A glutamate stands amid the leucine and methionines of one helix in NrdR, a transcriptional repressor from Heyndrickxia coagulans. That helix, with nearby helices, strands and loops, forms the site for an antibody Fv. All structures and outcomes here are computed, so each change in binding is a prediction rather than a measurement.

Target sequence: MEETPLIVVKKDGNREEFNREKILRGLIKACEKRPVSLDQLEKISMEIEKEIRRQGYTEVSSTLIGEMVMDRLSKVDEVAYVRFASVYRQFKDLNVFLDELKELLNKNA

Starting design: VH: QVQLQESGPGLVKPSQTLSLSCTVSGGSINSRDVNWSWIRQYPGKGLEWIGYIYYGVYTKYNPSLKSRITISQHTSENQFSLKLNSVTVADTAVYYCARARVGESNSWTFDIWGQGTMVTVSS VL: QSVLTQPPSASGSPGQSVTISCTGTSSDVWGLFYVSWYQHHPGKAPKLIISEDSKRPSGVPDRFSGSKSGNTASLTVSGLQAEDEAEYYCSSYGLRPIFVFGGGTKLTVL

Predicted structure:
């Protein structure tokens, strides 16, 4: 195995390891009751990781990841995208948003 | 004090490729909190975002133009470029390069613009 | 094509206030995300004057203010001066394309 750790650099400069499962859980929540399969969402999360690694980065900004998620979700389901986007853009960091997501989307339907 | 300056030909013939360059001075093109955008202004004042490059390699293009656009970063020259294929008279515009910075709310704003360069597409 | 609607012109006398509106075409959460405003004097580089609905970048006079309510953003220029005569553009996050501009407003100082 030759996979290096992929490091996410937050806007405040703090660092954490990339967590594809956190992104997937956020996508699942955003697409709750939408006609979007789990397989589609797994593919999105995997494609984001593969794209970053293909370009040879070992560090990536949380901003880039957020924009990649938004772009791909917009092509899958516009309602889920709008729900996700309207809340995401109020947060300073994608990871903070993903951690809070289940409560925020339940309230904002 | 970062400054941007567009350069390239002012006249391009129809069906050819428009190529423009933007030189970044007073700062580095390598920044993880900015994107480098191209924007154009038509005669009669409309502004249209063309596309950006972010992180040196991630590009996003206006869907209305996406099949004709290539934006690239040339880090060693501290420049980024626009190629627009198969131009027509409708591509006549003032072309701006701009830096967009992400704010606290994950929104991009164009905080620095070049002076603009007029490109006329004409036989 | 513009999803952001601005009045084509506005005017005021020196010392007065003028408000320029920017209205999204959607009535739901597709309306205005964070809005920025740009001042453009012909022949010069456009200048960012308001970011994130209401934030003024360093060096922008405090007589420029921005607000947003519902689907409409507003730029207010108080204490009008001759150099404020320019074109003003709002911009926001769109969905396709991700950046959209209003049609612009020509501000005349009488």
């Amino acid at each position: 195995m030759e996979e290096t750790p992929l490091i996410v650099v937050k806007k405040d400069g703090n660092r954490e390891e990339f967590n594809r499962e956190k992104i997937l859980r956020g996508l699942i929540k955003a697409c709750e009751k939408r006609p979007v399969s789990l397989d589609q969402l797994e593919k999105i999360s995997m494609e984001i990781e593969k794209e970053i690694r293909r370009q040879g980065y070992t560090e990536v900004s949380s901003t880039l990841i957020g924009e990649m998620v938004m772009d791909r979700l917009s092509k899958v389901d516009e309602v889920a995208y709008v729900r996700f986007a309207s809340v995401y853009r109020q947060f300073k960091d994608l990871n903070v948003f993903l951690d809070e997501l289940k409560e925020l989307l339940n309230k904002n339907a | 004090q970062v400054q941007l300056q567009e350069s390239g030909p002012g006249l391009v013939k129809p069906s050819q490729t428009l190529s423009l360059s933007c030189t970044v001075s007073g700062g580095s093109i390598n920044s993880r909190d900015v994107n480098w955008s191209w924007i154009r202004q038509y005669p009669g004042k409309g502004l249209e975002w063309i596309g950006y490059i972010y992180y040196g390699v991630y590009t996003k293009y206006n869907p209305s133009l996406k099949s004709r656009i290539t934006i690239s970063q040339h880090t060693s020259e501290n420049q980024f470029s626009l190629k627009l294929n198969s131009v027509t008279v409708a591509d006549t515009a003032v072309y701006y390069c701009a830096r967009a910075r992400v704010g606290e709310s994950n929104s991009w704003t164009f905080d620095i613009w070049g002076q603009g360069t007029m490109v006329t597409v004409s036989s | 094509q513009s999803v952001l609607t601005q009045p084509p012109s506005a005017s005021g006398s020196p010392g007065q206030s003028v408000t320029i509106s920017c209205t999204g075409t959607s009535s739901d959460v597709w309306g205005l995300f964070y809005v920025s405003w740009y001042q453009h004097h012909p022949g010069k580089a456009p200048k960012l004057i308001i970011s994130e609905d209401s934030k003024r970048p360093s060096g922008v006079p405090d007589r420029f203010s921005g607000s947003k309510s519902g689907n409409t953003a507003s730029l207010t220029v108080s204490g009008l001066q001759a150099e404020d005569e320019a074109e003003y553009y709002c911009s926001s996050y769109g969905l396709r394309p991700i950046f959209v501009f209003g049609g612009g407003t020509k501000l005349t100082v009488l």

The glutamate is target E67. Numbering runs sequentially along each chain, and antibody residues are marked VH or VL. Each round tests a swap against the baseline, the best design up to that point.

## Round 1: VL P97Q

What happens when glutamine replaces this CDR-L3 proline?

Prediction: The swap is predicted to be beneficial, and it joins the baseline. Proline makes no steady contact with the target. Glutamine hydrogen-bonds to the side chain of target E67 and the backbone of E67 and D71, and rests against D71. Its amide, able to both donate and accept hydrogen bonds, probably suits this acidic stretch of helix. The pose also shifts, bringing VL Y93 against E67, so the gain may not be wholly local.

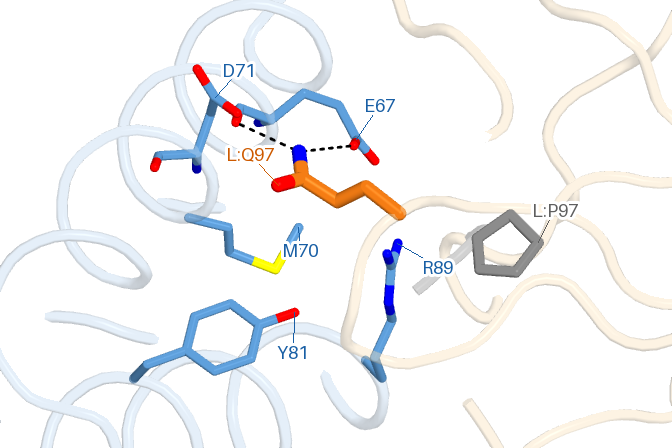
VL P97Q near target E67, M70 and D71, with the old binder laid onto the new pose, the old side chain gray, the new one orange and target residues blue. Only one of the repeated predictions is pictured each time, with dashes for its possible hydrogen bonds; a bond that most other predictions lack is treated as absent in the text.

## Round 2: VL W30G

What follows from exchanging this CDR-L1 tryptophan for glycine?

Prediction: The change is predicted to be neutral, and the baseline stays as it is. Tryptophan only grazes target V82, and glycine has no lasting contact. Despite its size, the ring seems to contribute little.

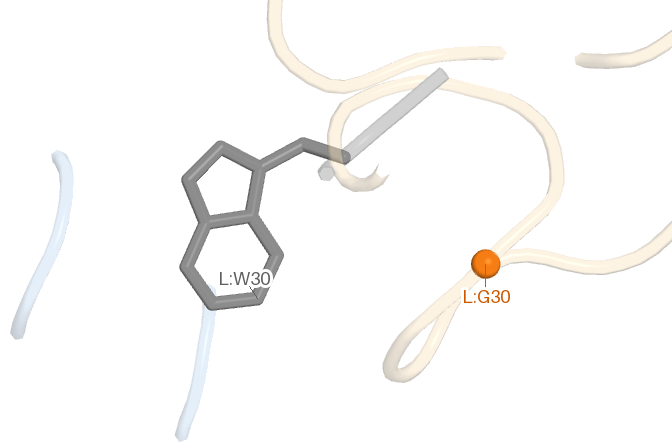
VL W30G, with the old binder laid onto the new pose and no target residue close enough to draw.

## Round 3: VL Y93H

How does histidine fare in place of this CDR-L3 tyrosine?

Prediction: It is predicted to be severely damaging, and tyrosine stays. VL Y93 hydrogen-bonds to target E67 and lies against both E67 and R89. The shorter histidine may be unable to span these residues in the same way. The variant has no reliable pose, however, so its contacts cannot be read and the explanation is tentative.

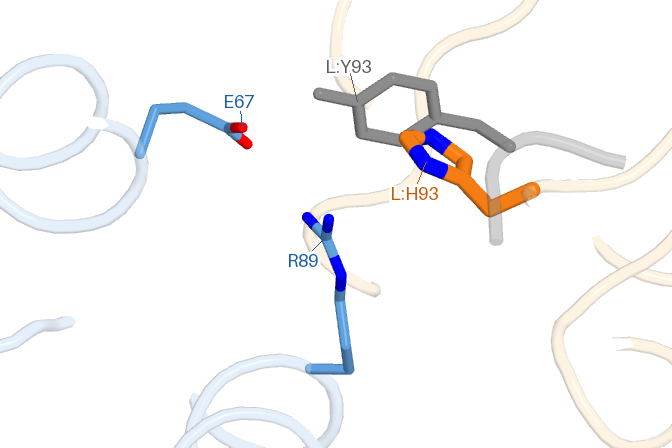
VL Y93H beside target E67 and R89, with the variant laid onto the earlier design's pose.

## Round 4: VH S31A

What does alanine do at this CDR-H1 serine?

Prediction: Predicted affinity is higher, and the swap is carried forward. Neither residue touches the target steadily, so the effect is probably indirect, perhaps through the shape of the loop. Nearby, VH D33 gains hydrogen bonds to target S61 and T63, and VH R32 moves away from the like charge of target R15. VH Y58 also meets target E51. In exchange, VH Y54 loses its hydrogen bond to S61 and VH Y55 leaves target V60.

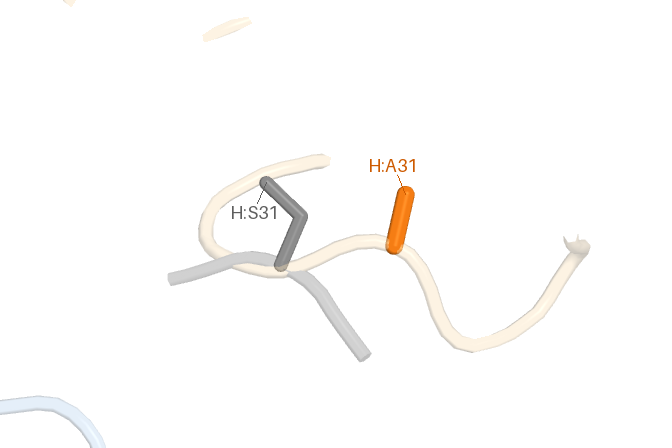
VH S31A, with no target residue close enough to draw.

## Round 5: VL Y93F

What if this CDR-L3 tyrosine becomes phenylalanine?

Prediction: The swap is predicted to be strongly deleterious and is dropped. Phenylalanine still lies against target R89, but both the hydrogen bond and the packing with target E67 disappear. The side chains differ only by a hydroxyl, which points to that group as the anchor to the glutamate. Together with the histidine result, this suggests that the position needs a hydrogen-bond donor at tyrosine's full reach.

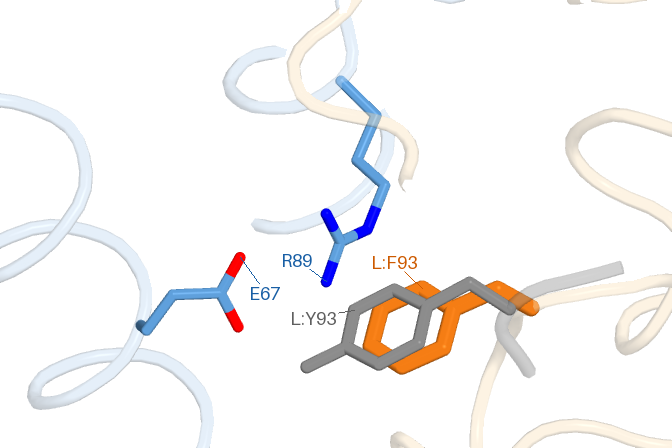
VL Y93F beside target E67 and R89.

## Round 6: VH Y55I

How does isoleucine compare with tyrosine at this CDR-H2 position?

Prediction: Predicted affinity is far lower, so the baseline keeps tyrosine. Isoleucine preserves the main-chain hydrogen bond to target Y57 and the packing against Y57 and L64, but loses the hydrogen bond to the backbone of target S61. VH Y58 also leaves target E51. A short, branched side chain probably cannot replace a flat ring whose polar tip reaches the target's strand.

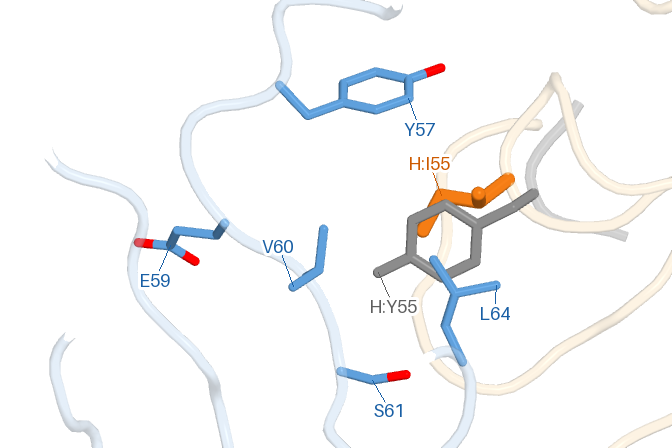
VH Y55I among target Y57, V60, S61 and L64.

## Round 7: VH Y54W

What comes of putting tryptophan at the neighbouring CDR-H2 tyrosine?

Prediction: Tryptophan is predicted to be damaging and is not adopted. Tyrosine sits against target L64 and E67 and hydrogen-bonds to the L64 backbone. Tryptophan keeps that packing and extends it to target T63, but lacks the hydrogen bond, while VH R32 loses touch with target S61. The larger ring may crowd its surroundings.

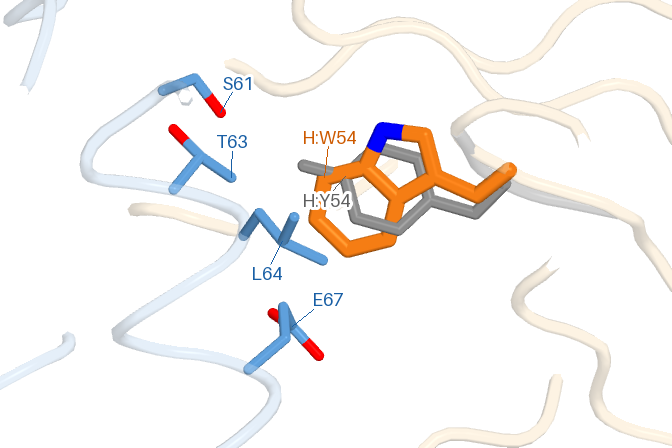
VH Y54W beside target S61, T63, L64 and E67.

## Round 8: VL L32V

What is the effect of valine in place of this CDR-L1 leucine?

Prediction: The effect is predicted to be deleterious, and leucine remains. Leucine rests on target F91, whereas valine touches target S86 instead. The shorter side chain appears to trade a good hydrophobic partner, an aromatic ring, for a small polar one.

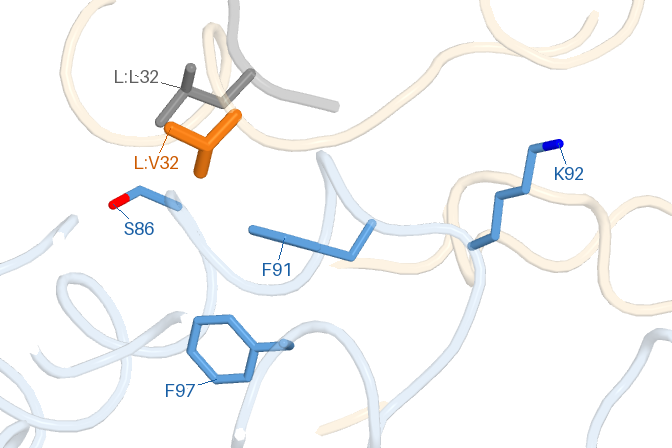
VL L32V near target S86 and F91.

## Round 9: VL L95I

How does this CDR-L3 leucine compare with its isomer, isoleucine?

Prediction: The swap is predicted to be tolerated, with no clear gain, so the baseline is unchanged. Both residues lean on target Y81 and hydrogen-bond to it through their own backbone. Moving the branch point leaves that bond intact, and either aliphatic shape seems to suit the ring.

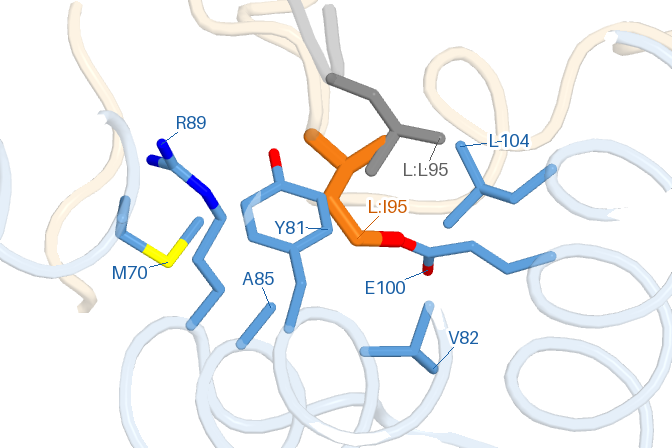
VL L95I near target M70, Y81, V82 and A85.

## Round 10: VH Y54L

What happens with leucine at this CDR-H2 position?

Prediction: Leucine is predicted to be neutral and is not carried forward. It keeps the packing against target L64 and E67 while giving up the hydrogen bond to the L64 backbone. Next door, VH Y55 switches its hydrogen bond from the backbone of target S61 to that of E59. The bond made by VH Y54 thus seems dispensable, which makes bulk or shape the likelier problem with tryptophan.

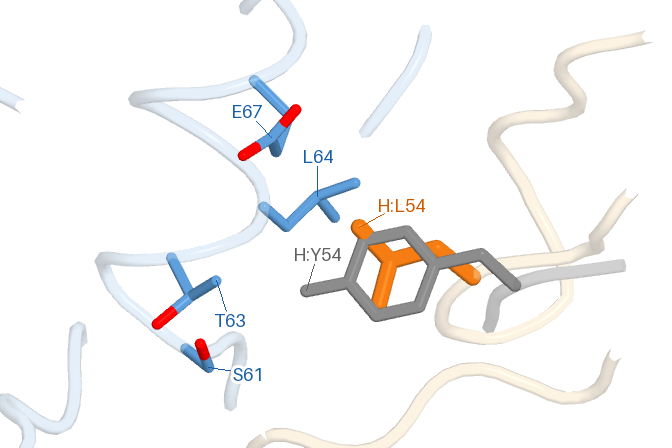
VH Y54L beside target T63, L64 and E67.

## Round 11: VH V102D

What does aspartate do in place of this CDR-H3 valine?

Prediction: Predicted affinity is lower, and valine is retained. Valine simply rests against target T63. Aspartate keeps that contact, adds a hydrogen bond to T63 and forms a salt bridge with target K11. However, VH D33 loses its hydrogen bonds to target S61 and T63, and VH R32 leaves S61. The new carboxylate may compete with VH D33, and the cost of stripping its water may outweigh the salt bridge.

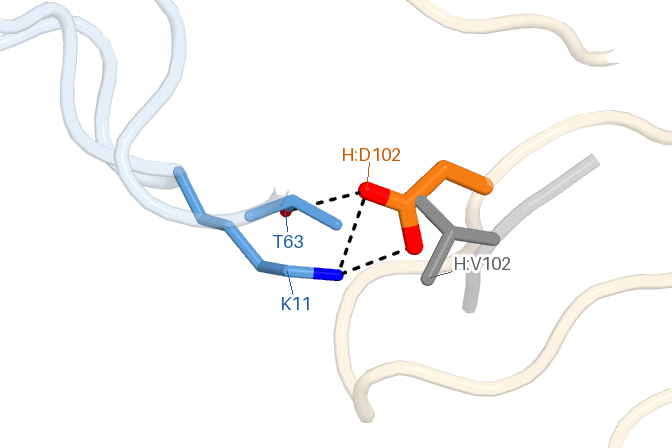
VH V102D beside target K11 and T63.

## Round 12: VH Y55K

How does lysine fare at this CDR-H2 tyrosine?

Prediction: This swap is predicted to be deleterious and is set aside. Lysine retains the main-chain bond and packing with target Y57, but loses target L64 and the hydrogen bond to the S61 backbone. VH Y58 also comes away from target E51 and L64. Like isoleucine, lysine presumably cannot supply tyrosine's combination of ring and hydroxyl. The contacts do not explain why isoleucine fares worse still.

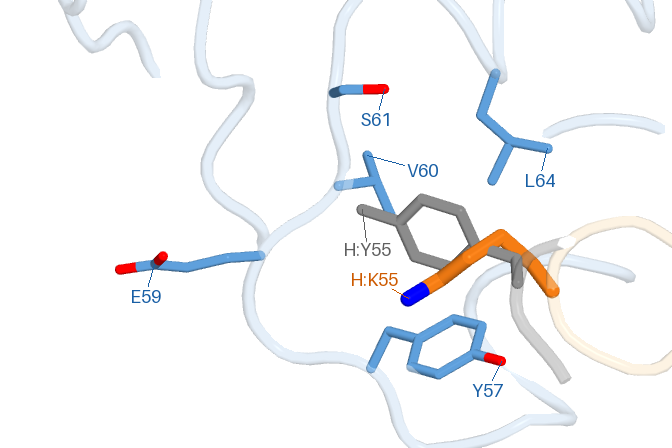
VH Y55K among target Y57, V60, S61 and L64.

## Round 13: VH Y54G

What if glycine takes this CDR-H2 position?

Prediction: The change is predicted to be highly damaging, and the baseline stands. Glycine loses all steady contact with the target, leaving L64 and E67 without this partner, and VH Y55 loses its bond to the target S61 backbone. Since leucine is tolerated, the likely cause is missing side-chain packing, perhaps compounded by a more flexible loop.

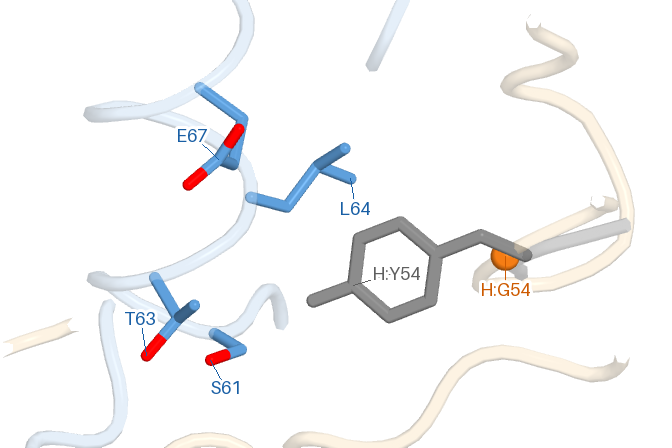
VH Y54G beside target T63, L64 and E67.

## Round 14: VH Y58L

What results when leucine replaces this CDR-H2 tyrosine?

Prediction: The swap is predicted to be advantageous and enters the baseline. Tyrosine hydrogen-bonds to target E51 and lies against E51 and L64. Leucine settles instead against target E67 and D71, probably along the carbon portions of their side chains. VH Y54 gains contact with target T63, and VH Y55 with V60. A closer fit along the helix may outweigh the lost hydrogen bonds, from this position to E51 and from VH D33 to T63, and the return of VH R32 toward target R15.

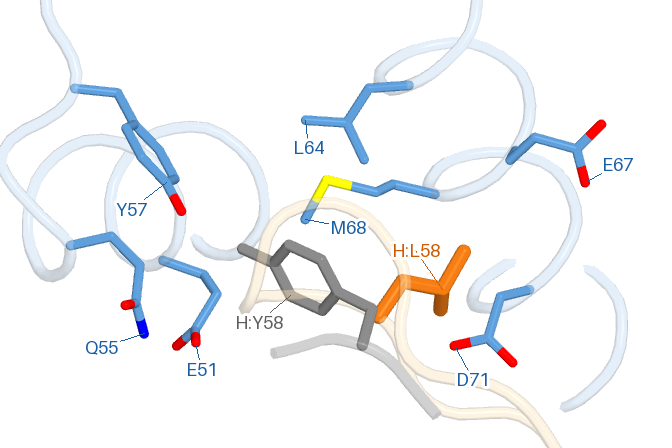
VH Y58L among target E51, L64, E67 and D71.

## The resulting design

The best design overall carries VL P97Q, VH S31A and VH Y58L. Its predicted affinity is far higher than that of the starting design, and its interface is modelled with confidence.

Final design: VH: QVQLQESGPGLVKPSQTLSLSCTVSGGSINARDVNWSWIRQYPGKGLEWIGYIYYGVLTKYNPSLKSRITISQHTSENQFSLKLNSVTVADTAVYYCARARVGESNSWTFDIWGQGTMVTVSS VL: QSVLTQPPSASGSPGQSVTISCTGTSSDVWGLFYVSWYQHHPGKAPKLIISEDSKRPSGVPDRFSGSKSGNTASLTVSGLQAEDEAEYYCSSYGLRQIFVFGGGTKLTVL

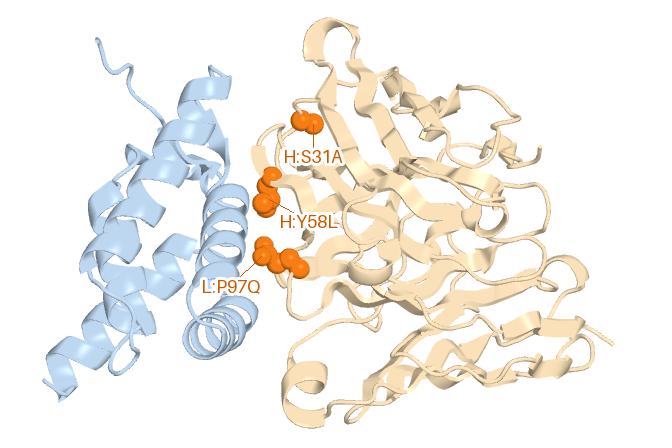
The whole final complex, with the target pale blue, the binder pale orange and side chains that differ from the start as orange spheres.

## What this target wants

The predictions favor a binder built around the target helix bearing T63, L64, E67 and D71. E67 is best served by hydrogen-bond donors with enough reach: tyrosine at VL 93 and glutamine at VL 97. Along the same helix, they favor tyrosine or leucine at VH 54 and leucine at VH 58. Tyrosine at VH 55 covers target Y57, V60 and L64 and bonds to the adjoining strand.

Around this core, the models favor alanine at VH 31, valine at VH 102, leucine at VL 32, and leucine or isoleucine at VL 95 against target Y81. VL 30 can do without its large ring. Salt bridges from VH K60 to target D71 and from VL R96 to target E78 appear in both the starting and final models, though no swap tests them.

The predictions argue against replacing the tyrosine at VL 93 or VH 55, emptying or enlarging VH 54, and shortening VL 32. They also disfavor aspartate at VH 102, where a new salt bridge comes with the loss of neighbouring hydrogen bonds.